Researcher: The target is the bacterial ribonuclease VapC, from Pseudomonadota. The site spans several helices and their adjoining loops, and the binder is a nanobody.

Target sequence: MTIFFDTNVLVYAQGPGIKGDKARQALTDGGVISVQVVNEFANVLRRKFRLEWNIVAAAVADVRELFDSIRPVDIETHEAAIALAEAHGFSFYDSLIVASALQAGCETLLTEDLQAGRRIDSLVVVNPFAADR

Starting design: EVQLQASGGGFVQPGGSLRLSCAASGSISSILRMGWFRQAPGKEREFVSAIRLRRGDISYYADSVKGRFTISRDNSKNTVYLQMNSLRAEDTATYYCAPGFLFIGDDDDDYWGQGTQVTVSS

Predicted complex (target, then binder):
């Protein structure tokens, strides 16, 4: 089973608490991300949490070390994202993540966002932070 | 499952030193970084320092403490330390340890603990 990780999982892994623990646990199983996820991660750390650039760079370096490769975002992914946004009403950046996950052949997209249990072609959206009930 | 507890706070005069400890209950093998955070009364919690626990020890510091604070770890004790030198009144805060670079969890659950108070005053 190949898992694609959304940005919010990476952000929670940088913090404490139950969501932080769940995010870190999910990341130890391995999976896939794209450059879009890394870009959003850096932006959240800088804009929302006001971390200094040397700390943002350190956090990004850690993410890069967790994954053997990080998928590029090319024009084919961009065009697929437009189609997904039109078909499903996702934001464009969410559509890029979904497109990347589909193109990577992932079966699961882990995210707190997008409706949990939703299926997009072969991809199932799973919220790793939902209560176990 | 890992629980982290900060300790070692106290009263100190400006220019003094304190050493804080962050003890983990359980394995920290899945944790990439341990961080120190602080919160002064009426202010938001802020990042102080972090140490990478995997793939070699690399230390990170907020600009406000760089050169004065040193983070380290004791491999045999599963413990991270923050040596605070040349303390200033603005370092007065409750200090917490937690995984990562962010202070974003839900409020005062058991994971956070009470923190440890550092007071720098003449």
């Amino acid at each position: 089973m190949t898992i694609f990780f959304d940005t919010n999982v990476l952000v929670y892994a940088q913090g404490p608490g139950i969501k932080g623990d769940k995010a870190r646990q999910a990341l130890t199983d391995g999976g896939v991300i794209s450059v879009q996820v890394v870009n959003e991660f850096a932006n959240v750390l800088r804009r929302k949490f006001r971390l200094e650039w040397n700390i943002v760079a350190a956090a990004v370096a850690d993410v890069r070390e967790l994954f053997d490769s990080i998928r590029p975002v090319d024009i084919e992914t961009h065009e697929a994202a437009i189609a997904l946004a039109e078909a499903h009403g996702f934001s464009f950046y969410d559509s890029l993540i979904v497109a990347s996950a589909l193109q990577a052949g992932c079966e699961t997209l882990l995210t707190e966002d997008l409706q949990a249990g939703r299926r997009i072609d072969s991809l199932v959206v799973v919220n790793p932070f939902a209560a176990d009930r | 499952e890992v629980q982290l507890q900060a300790s070692g706070g106290g009263f100190v005069q400006p220019g003094g030193s304190l050493r804080l400890s962050c003890a983990a209950s359980g394995s920290i093998s899945s944790i990439l970084r341990m961080g120190w955070f602080r919160q002064a009364p009426g202010k938001e919690r802020e990042f102080v320092s972090a140490i990478r626990l995997r793939r070699g020890d690399i230390s990170y510091y907020a600009d406000s403490v760089k050169g004065r604070f040193t983070i380290s770890r004791d491999n045999s004790k599963n413990t991270v330390y923050l040596q605070m030198n040349s303390l200033r009144a603005e370092d007065t805060a409750t200090y917490y340890c937690a995984p990562g670079f962010l202070f974003i969890g839900d409020d005062d659950d058991d994971y956070w603990g009470q923190g440890t108070q550092v007071t720098v005053s003449s």

Modeller: All structures and outcomes here are computed, not measured, with each effect judged from a predicted interface. Numbering runs sequentially along each chain and follows no antibody scheme. Each trial edits the baseline, meaning the best design so far.

Researcher: The first trial is I to E at position 104 in CDR3, where isoleucine rests against the target's Y12, G15 and F49. What is the expected effect on binding?

Modeller: It is expected to diminish binding, so isoleucine stays. The variant cannot be placed reliably on the target. A charged carboxylate probably suits this largely nonpolar patch poorly.

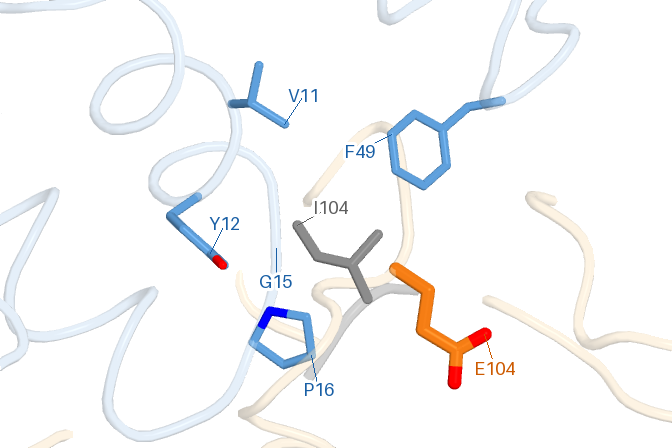
I to E at position 104, overlaid on the baseline pose, with the old side chain gray, the new one orange, and target residues including Y12, G15 and F49 blue. Only one of the repeated predictions is pictured each time, with dashes for its possible hydrogen bonds; only those that persist from model to model count as bonds in the text.

Researcher: Take R to H at position 33 in CDR1, where arginine forms a salt bridge with the target's D62. Does the variant retain less affinity than the baseline?

Modeller: No, it is predicted to hold far more, and it becomes the baseline. Histidine hydrogen-bonds to D62 and lies against it. The binder's R52 gains a salt bridge to D62, while its F101 loses contact with target A58. The compact ring may let R52 reach the acid, preserving charge pairing while adding a hydrogen bond.

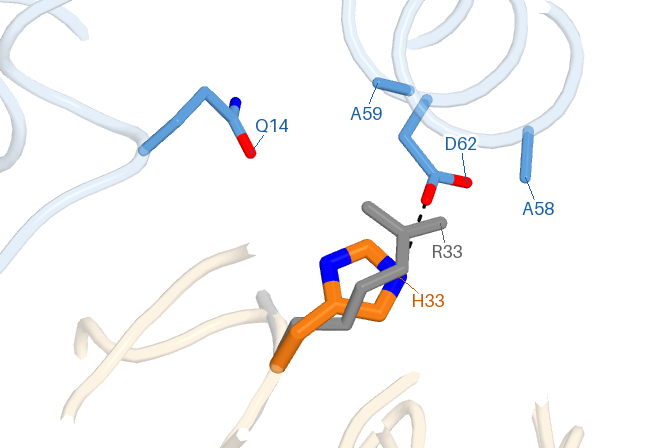
R to H at position 33, with target Q14, A58, A59 and D62.

Researcher: H to N at position 33 replaces that ring and its contacts with target D62. Is this neutral for binding?

Modeller: Yes, it is predicted to be about neutral, and histidine stays. Asparagine keeps the hydrogen bond but loses the packing, while binder F101 regains target A58. This suggests a compact hydrogen-bonding side chain is enough here.

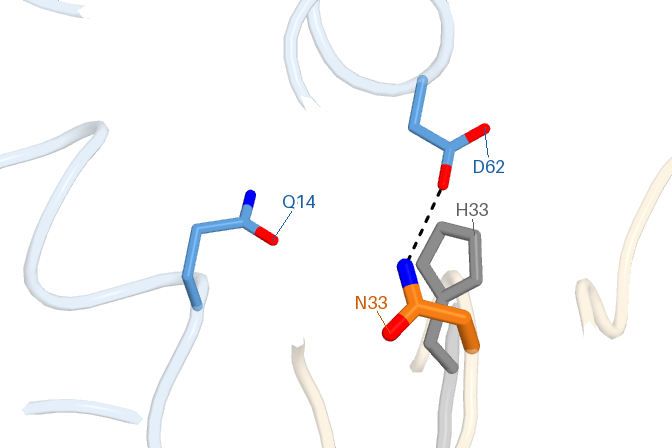
H to N at position 33, with target Q14 and D62.

Researcher: Consider P to Y at position 99 in CDR3, where proline sits against the target's P16 and R24. Would it bind any differently from the baseline?

Modeller: Yes, more weakly in the prediction, so proline is kept. Tyrosine retains those contacts and adds a hydrogen bond to target D21. However, binder R52 loses its bridge to target D62, and binder A98 leaves target P16. Fitting the larger residue seems to cost more elsewhere than it gains locally.

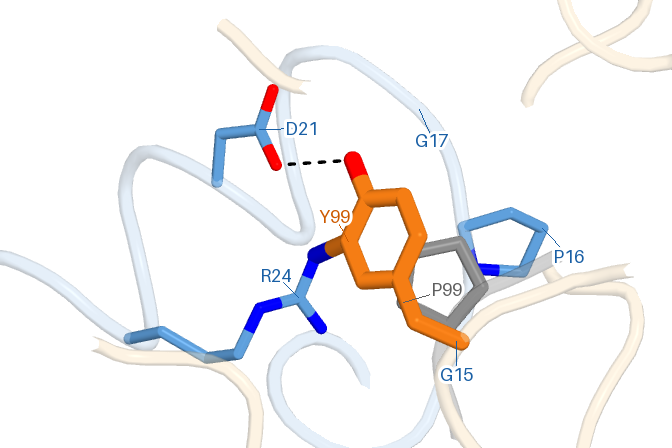
P to Y at position 99, with target P16, D21 and R24.

Researcher: What about F to S at position 101 in CDR3? Phenylalanine touches the target's I55 and A59, and their main chains link it to target Q14 by a hydrogen bond. Does the binder become less sticky?

Modeller: Yes, it is predicted to be far less sticky, and the edit is dropped. The backbone bond survives, but the side-chain packing goes and the pose shifts. Binder F47 loses target L51 and I55, and binder H33 stops packing against target D62. New contacts, from binder F37 to target P16 and binder F103 to target Q14 and F49, apparently cannot compensate. The ring probably anchors the nanobody on this helix.

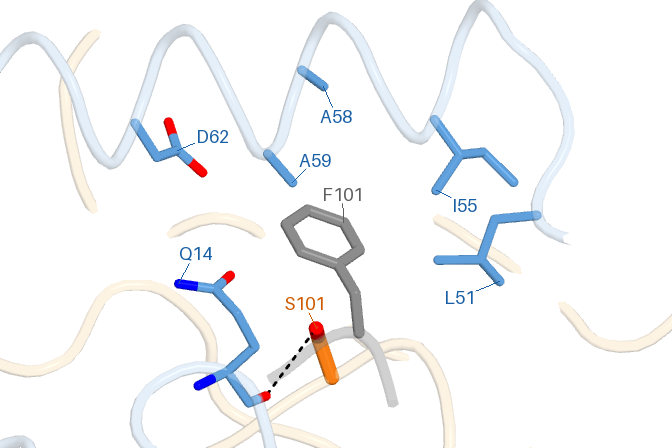
F to S at position 101, with target Q14, I55 and A59.

Researcher: Next is L to Y at position 102 in CDR3. Leucine nestles among the target's V11, Q14, L45, F49 and L51, with a backbone hydrogen bond to Q14. What effect is expected?

Modeller: Binding is expected to diminish, so leucine stays. Tyrosine touches the same residues plus target G15 and hydrogen-bonds to the V11 backbone. But the backbone bond to Q14 disappears, and binder P99 loses target R24. The extra bulk may push the loop out of register.

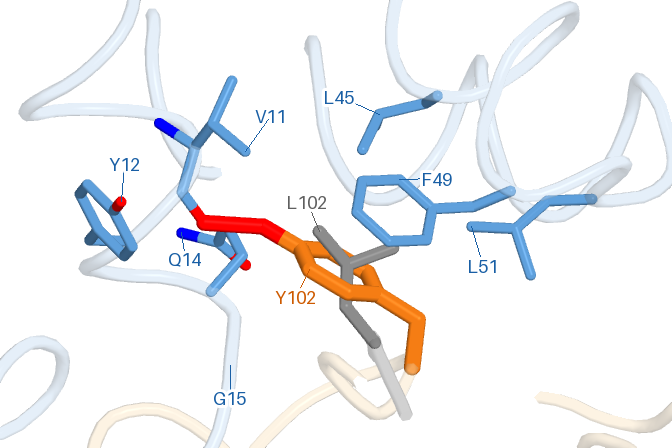
L to Y at position 102, with target V11, Q14, L45, F49 and L51.

Researcher: P to M at position 99 replaces the proline beside target P16 and R24. Does this variant retain less affinity?

Modeller: Yes, its predicted affinity is far lower, and the baseline stands. No dependable pose emerges, so contacts cannot explain the loss. Methionine is nonpolar too, but perhaps the loop needs proline's backbone constraint.

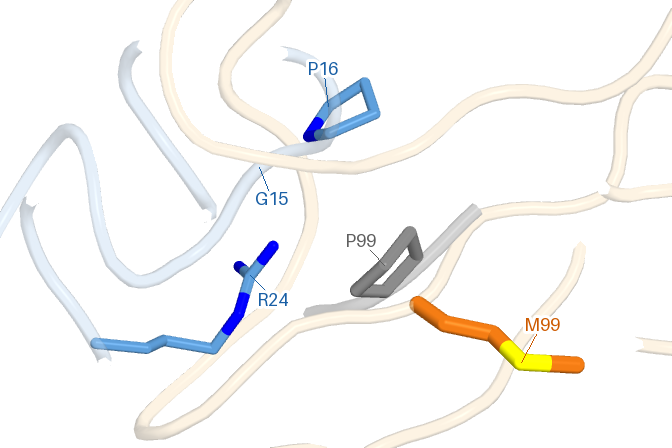
P to M at position 99, overlaid on the baseline pose, with target G15, P16 and R24.

Researcher: Take R to K at position 55 in CDR2, where arginine makes a salt bridge with the target's E65. Is that a neutral change?

Modeller: Yes, essentially neutral as modelled, so arginine remains. Lysine makes the same bridge, suggesting that either positive group serves.

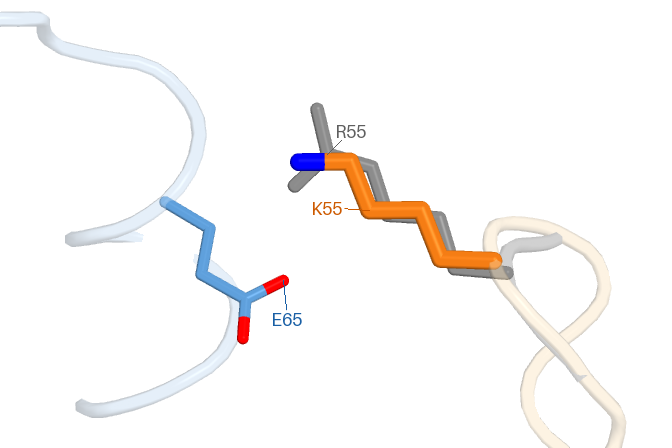
R to K at position 55, with target E65.

Researcher: Would R to I at position 55, replacing that same partner of target E65, leave binding any different?

Modeller: Yes, predicted binding is weaker, and the edit is set aside. Isoleucine finds no lasting contact with the target. Together with the lysine result, this points to charge pairing as the position's contribution.

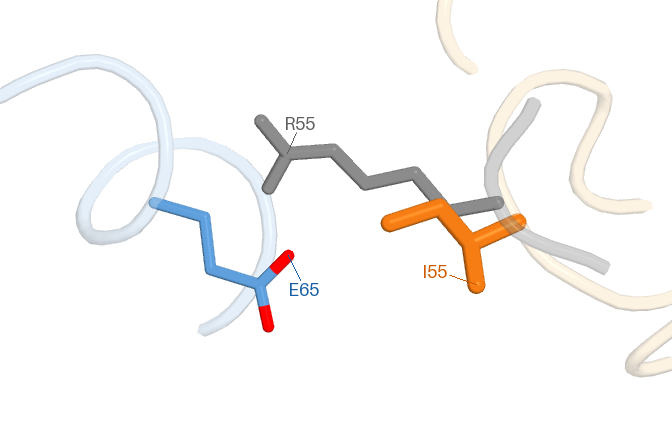
R to I at position 55, with target E65.

Researcher: With P to S at position 99, again where proline meets target P16 and R24, does the binder become less sticky?

Modeller: Yes, far less sticky by prediction, so proline stays. There is no trustworthy pose to inspect. Serine is small, so excess bulk is unlikely to explain every loss at this position.

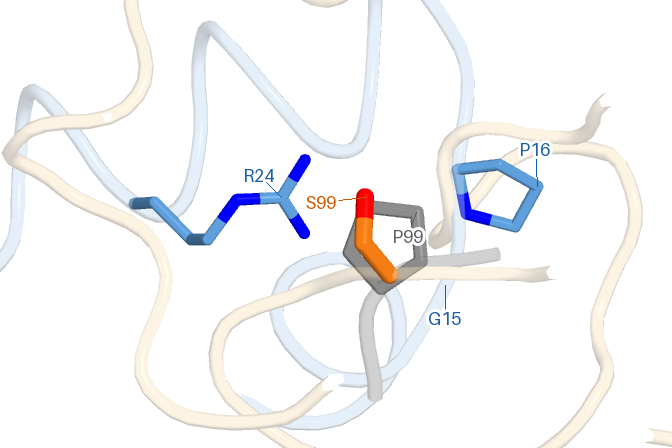
P to S at position 99, overlaid on the baseline pose, with target G15, P16 and R24.

Researcher: And P to A at position 99, at the same contact with target P16 and R24? What is the expected effect?

Modeller: It is expected to diminish binding greatly, and it is not kept. This variant's placement is also uncertain. Aromatic, flexible, polar and small replacements all fall short, which suggests that proline's ring both shapes CDR3 and fits the target surface.

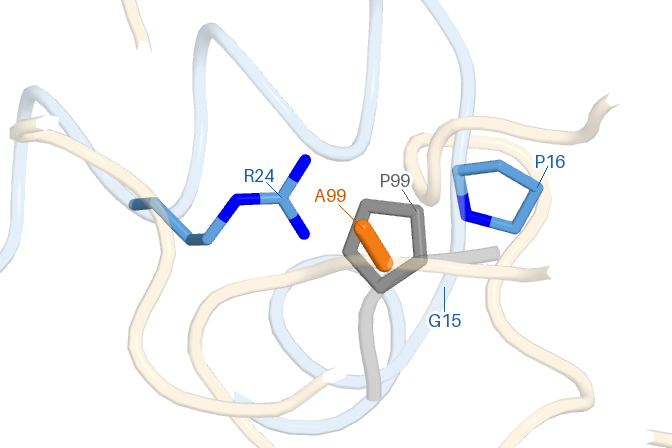
P to A at position 99, overlaid on the baseline pose, with target G15, P16 and R24.

Researcher: F to N at position 101 replaces the ring lying on target I55 and A59. Does that variant retain less affinity?

Modeller: Yes, it is computed to retain less, so phenylalanine stays. As with serine, only the backbone bond to target Q14 remains at this position, the pose shifts, and binder H33 and F47 lose packing. Binder F37 reaches target P16, and binder Y111 hydrogen-bonds to the backbone of target G17. Neither polar replacement seems able to cover the nonpolar helix face.

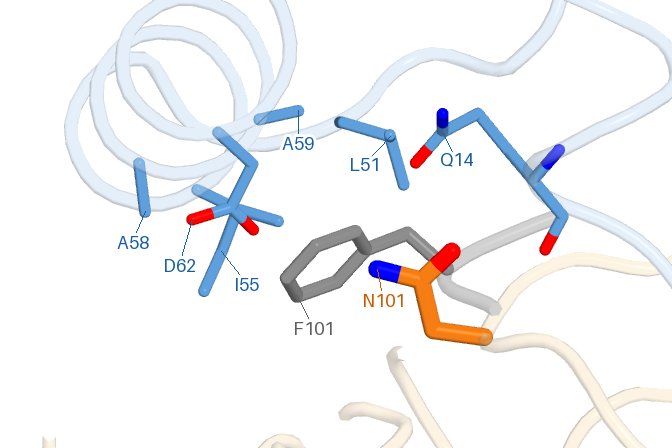
F to N at position 101, with target Q14, I55 and A59.

Researcher: Consider L to I at position 32 in CDR1, where leucine leans on the target's D62. Is it neutral for binding?

Modeller: Yes, about neutral in the prediction, and leucine is retained. Isoleucine makes the same contact, so the exact branching appears to matter little.

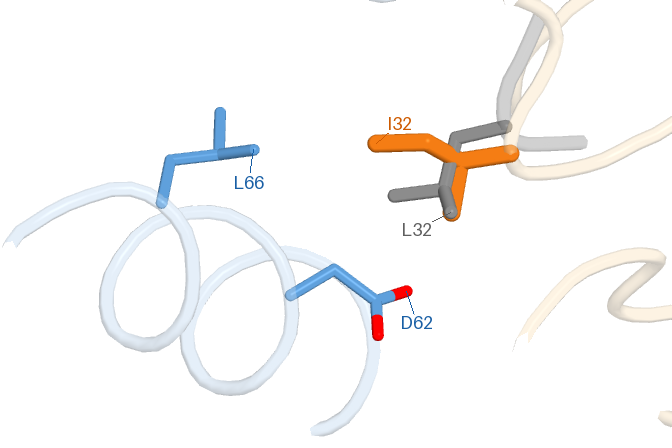
L to I at position 32, with target D62 and L66.

Researcher: Take D to L at position 109 in CDR3, where aspartate only grazes the target's G17 and I18. Would it bind any differently?

Modeller: Yes, it is predicted to bind more weakly, so aspartate stays. Leucine makes no consistent target contact, leaving the loss unexplained by the interface. A greasy side chain may be unfavorable in this acidic stretch of loop.

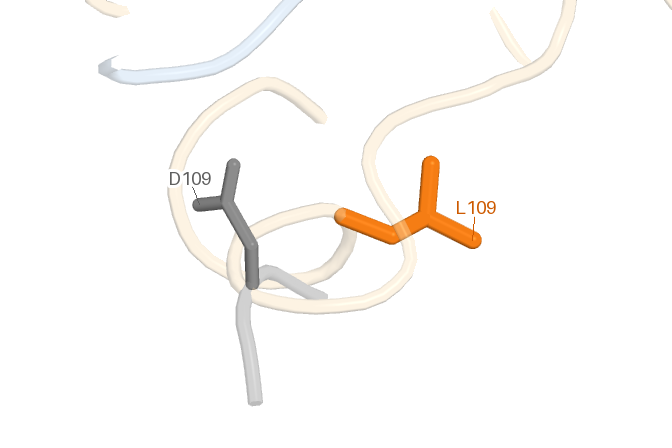
D to L at position 109, with the baseline binder overlaid on the new pose and no target residue near enough to draw.

Researcher: With D to G at position 109, replacing the same aspartate on the fringe of target G17 and I18, does the binder become less sticky?

Modeller: No, it is modelled as about equally sticky, and the baseline is unchanged. Glycine has no stable contact either. The negative charge therefore seems dispensable, and the preceding loss more likely reflects leucine itself.

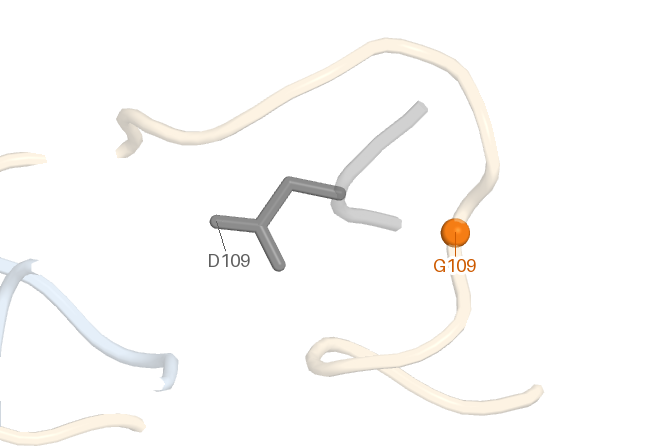
D to G at position 109, with the baseline binder overlaid on the new pose and no target residue near enough to draw.

Researcher: L to V at position 102 replaces the leucine among target V11, Q14, L45, F49 and L51. What effect on binding is expected?

Modeller: Diminished binding is expected, so leucine is kept. Valine preserves the backbone bond to Q14 and touches Q14, F49 and L51, but no longer reaches V11 or L45. It appears too short for a pocket where tyrosine appears too large.

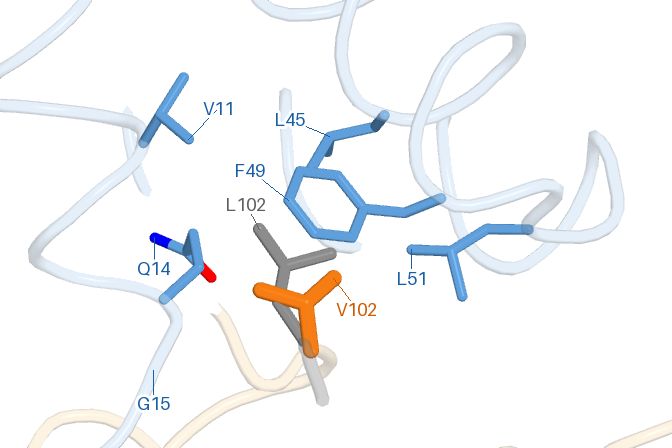
L to V at position 102, with target V11, Q14, L45, F49 and L51.

Researcher: Consider S to N at position 30 in CDR1, where serine just brushes the target's R24 and T28. Does the variant retain less affinity?

Modeller: No, it is predicted to hold more, and it becomes the baseline. Asparagine makes only glancing contact with target D21, R24 and Q25. Its amide may suit that polar rim, but the contacts do not clearly explain the gain.

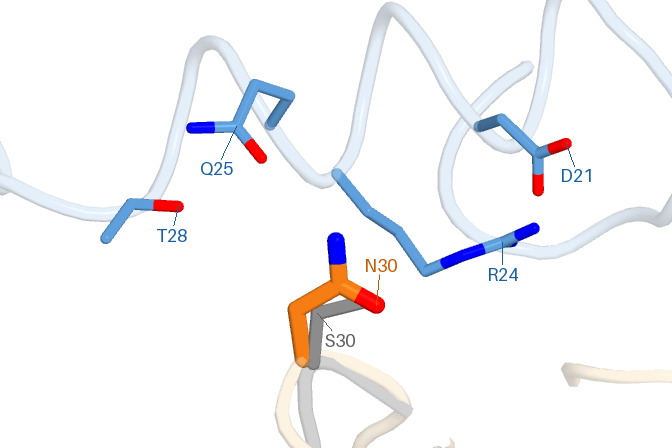
S to N at position 30, with target D21, R24, Q25 and T28.

Researcher: Which design comes out best overall?

Modeller: The one carrying R to H at position 33 and S to N at position 30. It is predicted to bind far better than the starting design, with moderate confidence in its interface.

Final design: EVQLQASGGGFVQPGGSLRLSCAASGSISNILHMGWFRQAPGKEREFVSAIRLRRGDISYYADSVKGRFTISRDNSKNTVYLQMNSLRAEDTATYYCAPGFLFIGDDDDDYWGQGTQVTVSS

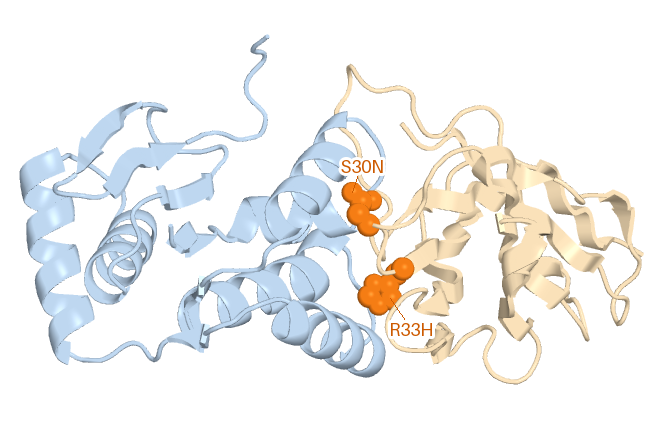
The final complex, with the target pale blue, the binder pale orange, and the edited side chains at positions 30 and 33 as orange spheres.

Researcher: So what does this target want from a binder?

Modeller: The predictions favor a closely fitted, nonpolar CDR3. That means proline at 99 against target P16 and R24, phenylalanine at 101 on target I55 and A59, leucine at 102 among target L45, F49 and L51, and isoleucine at 104 beside target G15 and F49. Backbone hydrogen bonds tie binder positions 101 and 102 to target Q14.

Around that core, they favor a compact hydrogen-bonding residue at 33, histidine or asparagine, sharing target D62 with binder R52. They also favor a positive charge at 55 for target E65, and asparagine over serine at 30. Isoleucine at 32 and glycine at 109 are tolerated.

They argue against replacing the proline at 99, small polar residues at 101, a larger or smaller side chain at 102, an acid at 104, losing the charge at 55, and leucine at 109.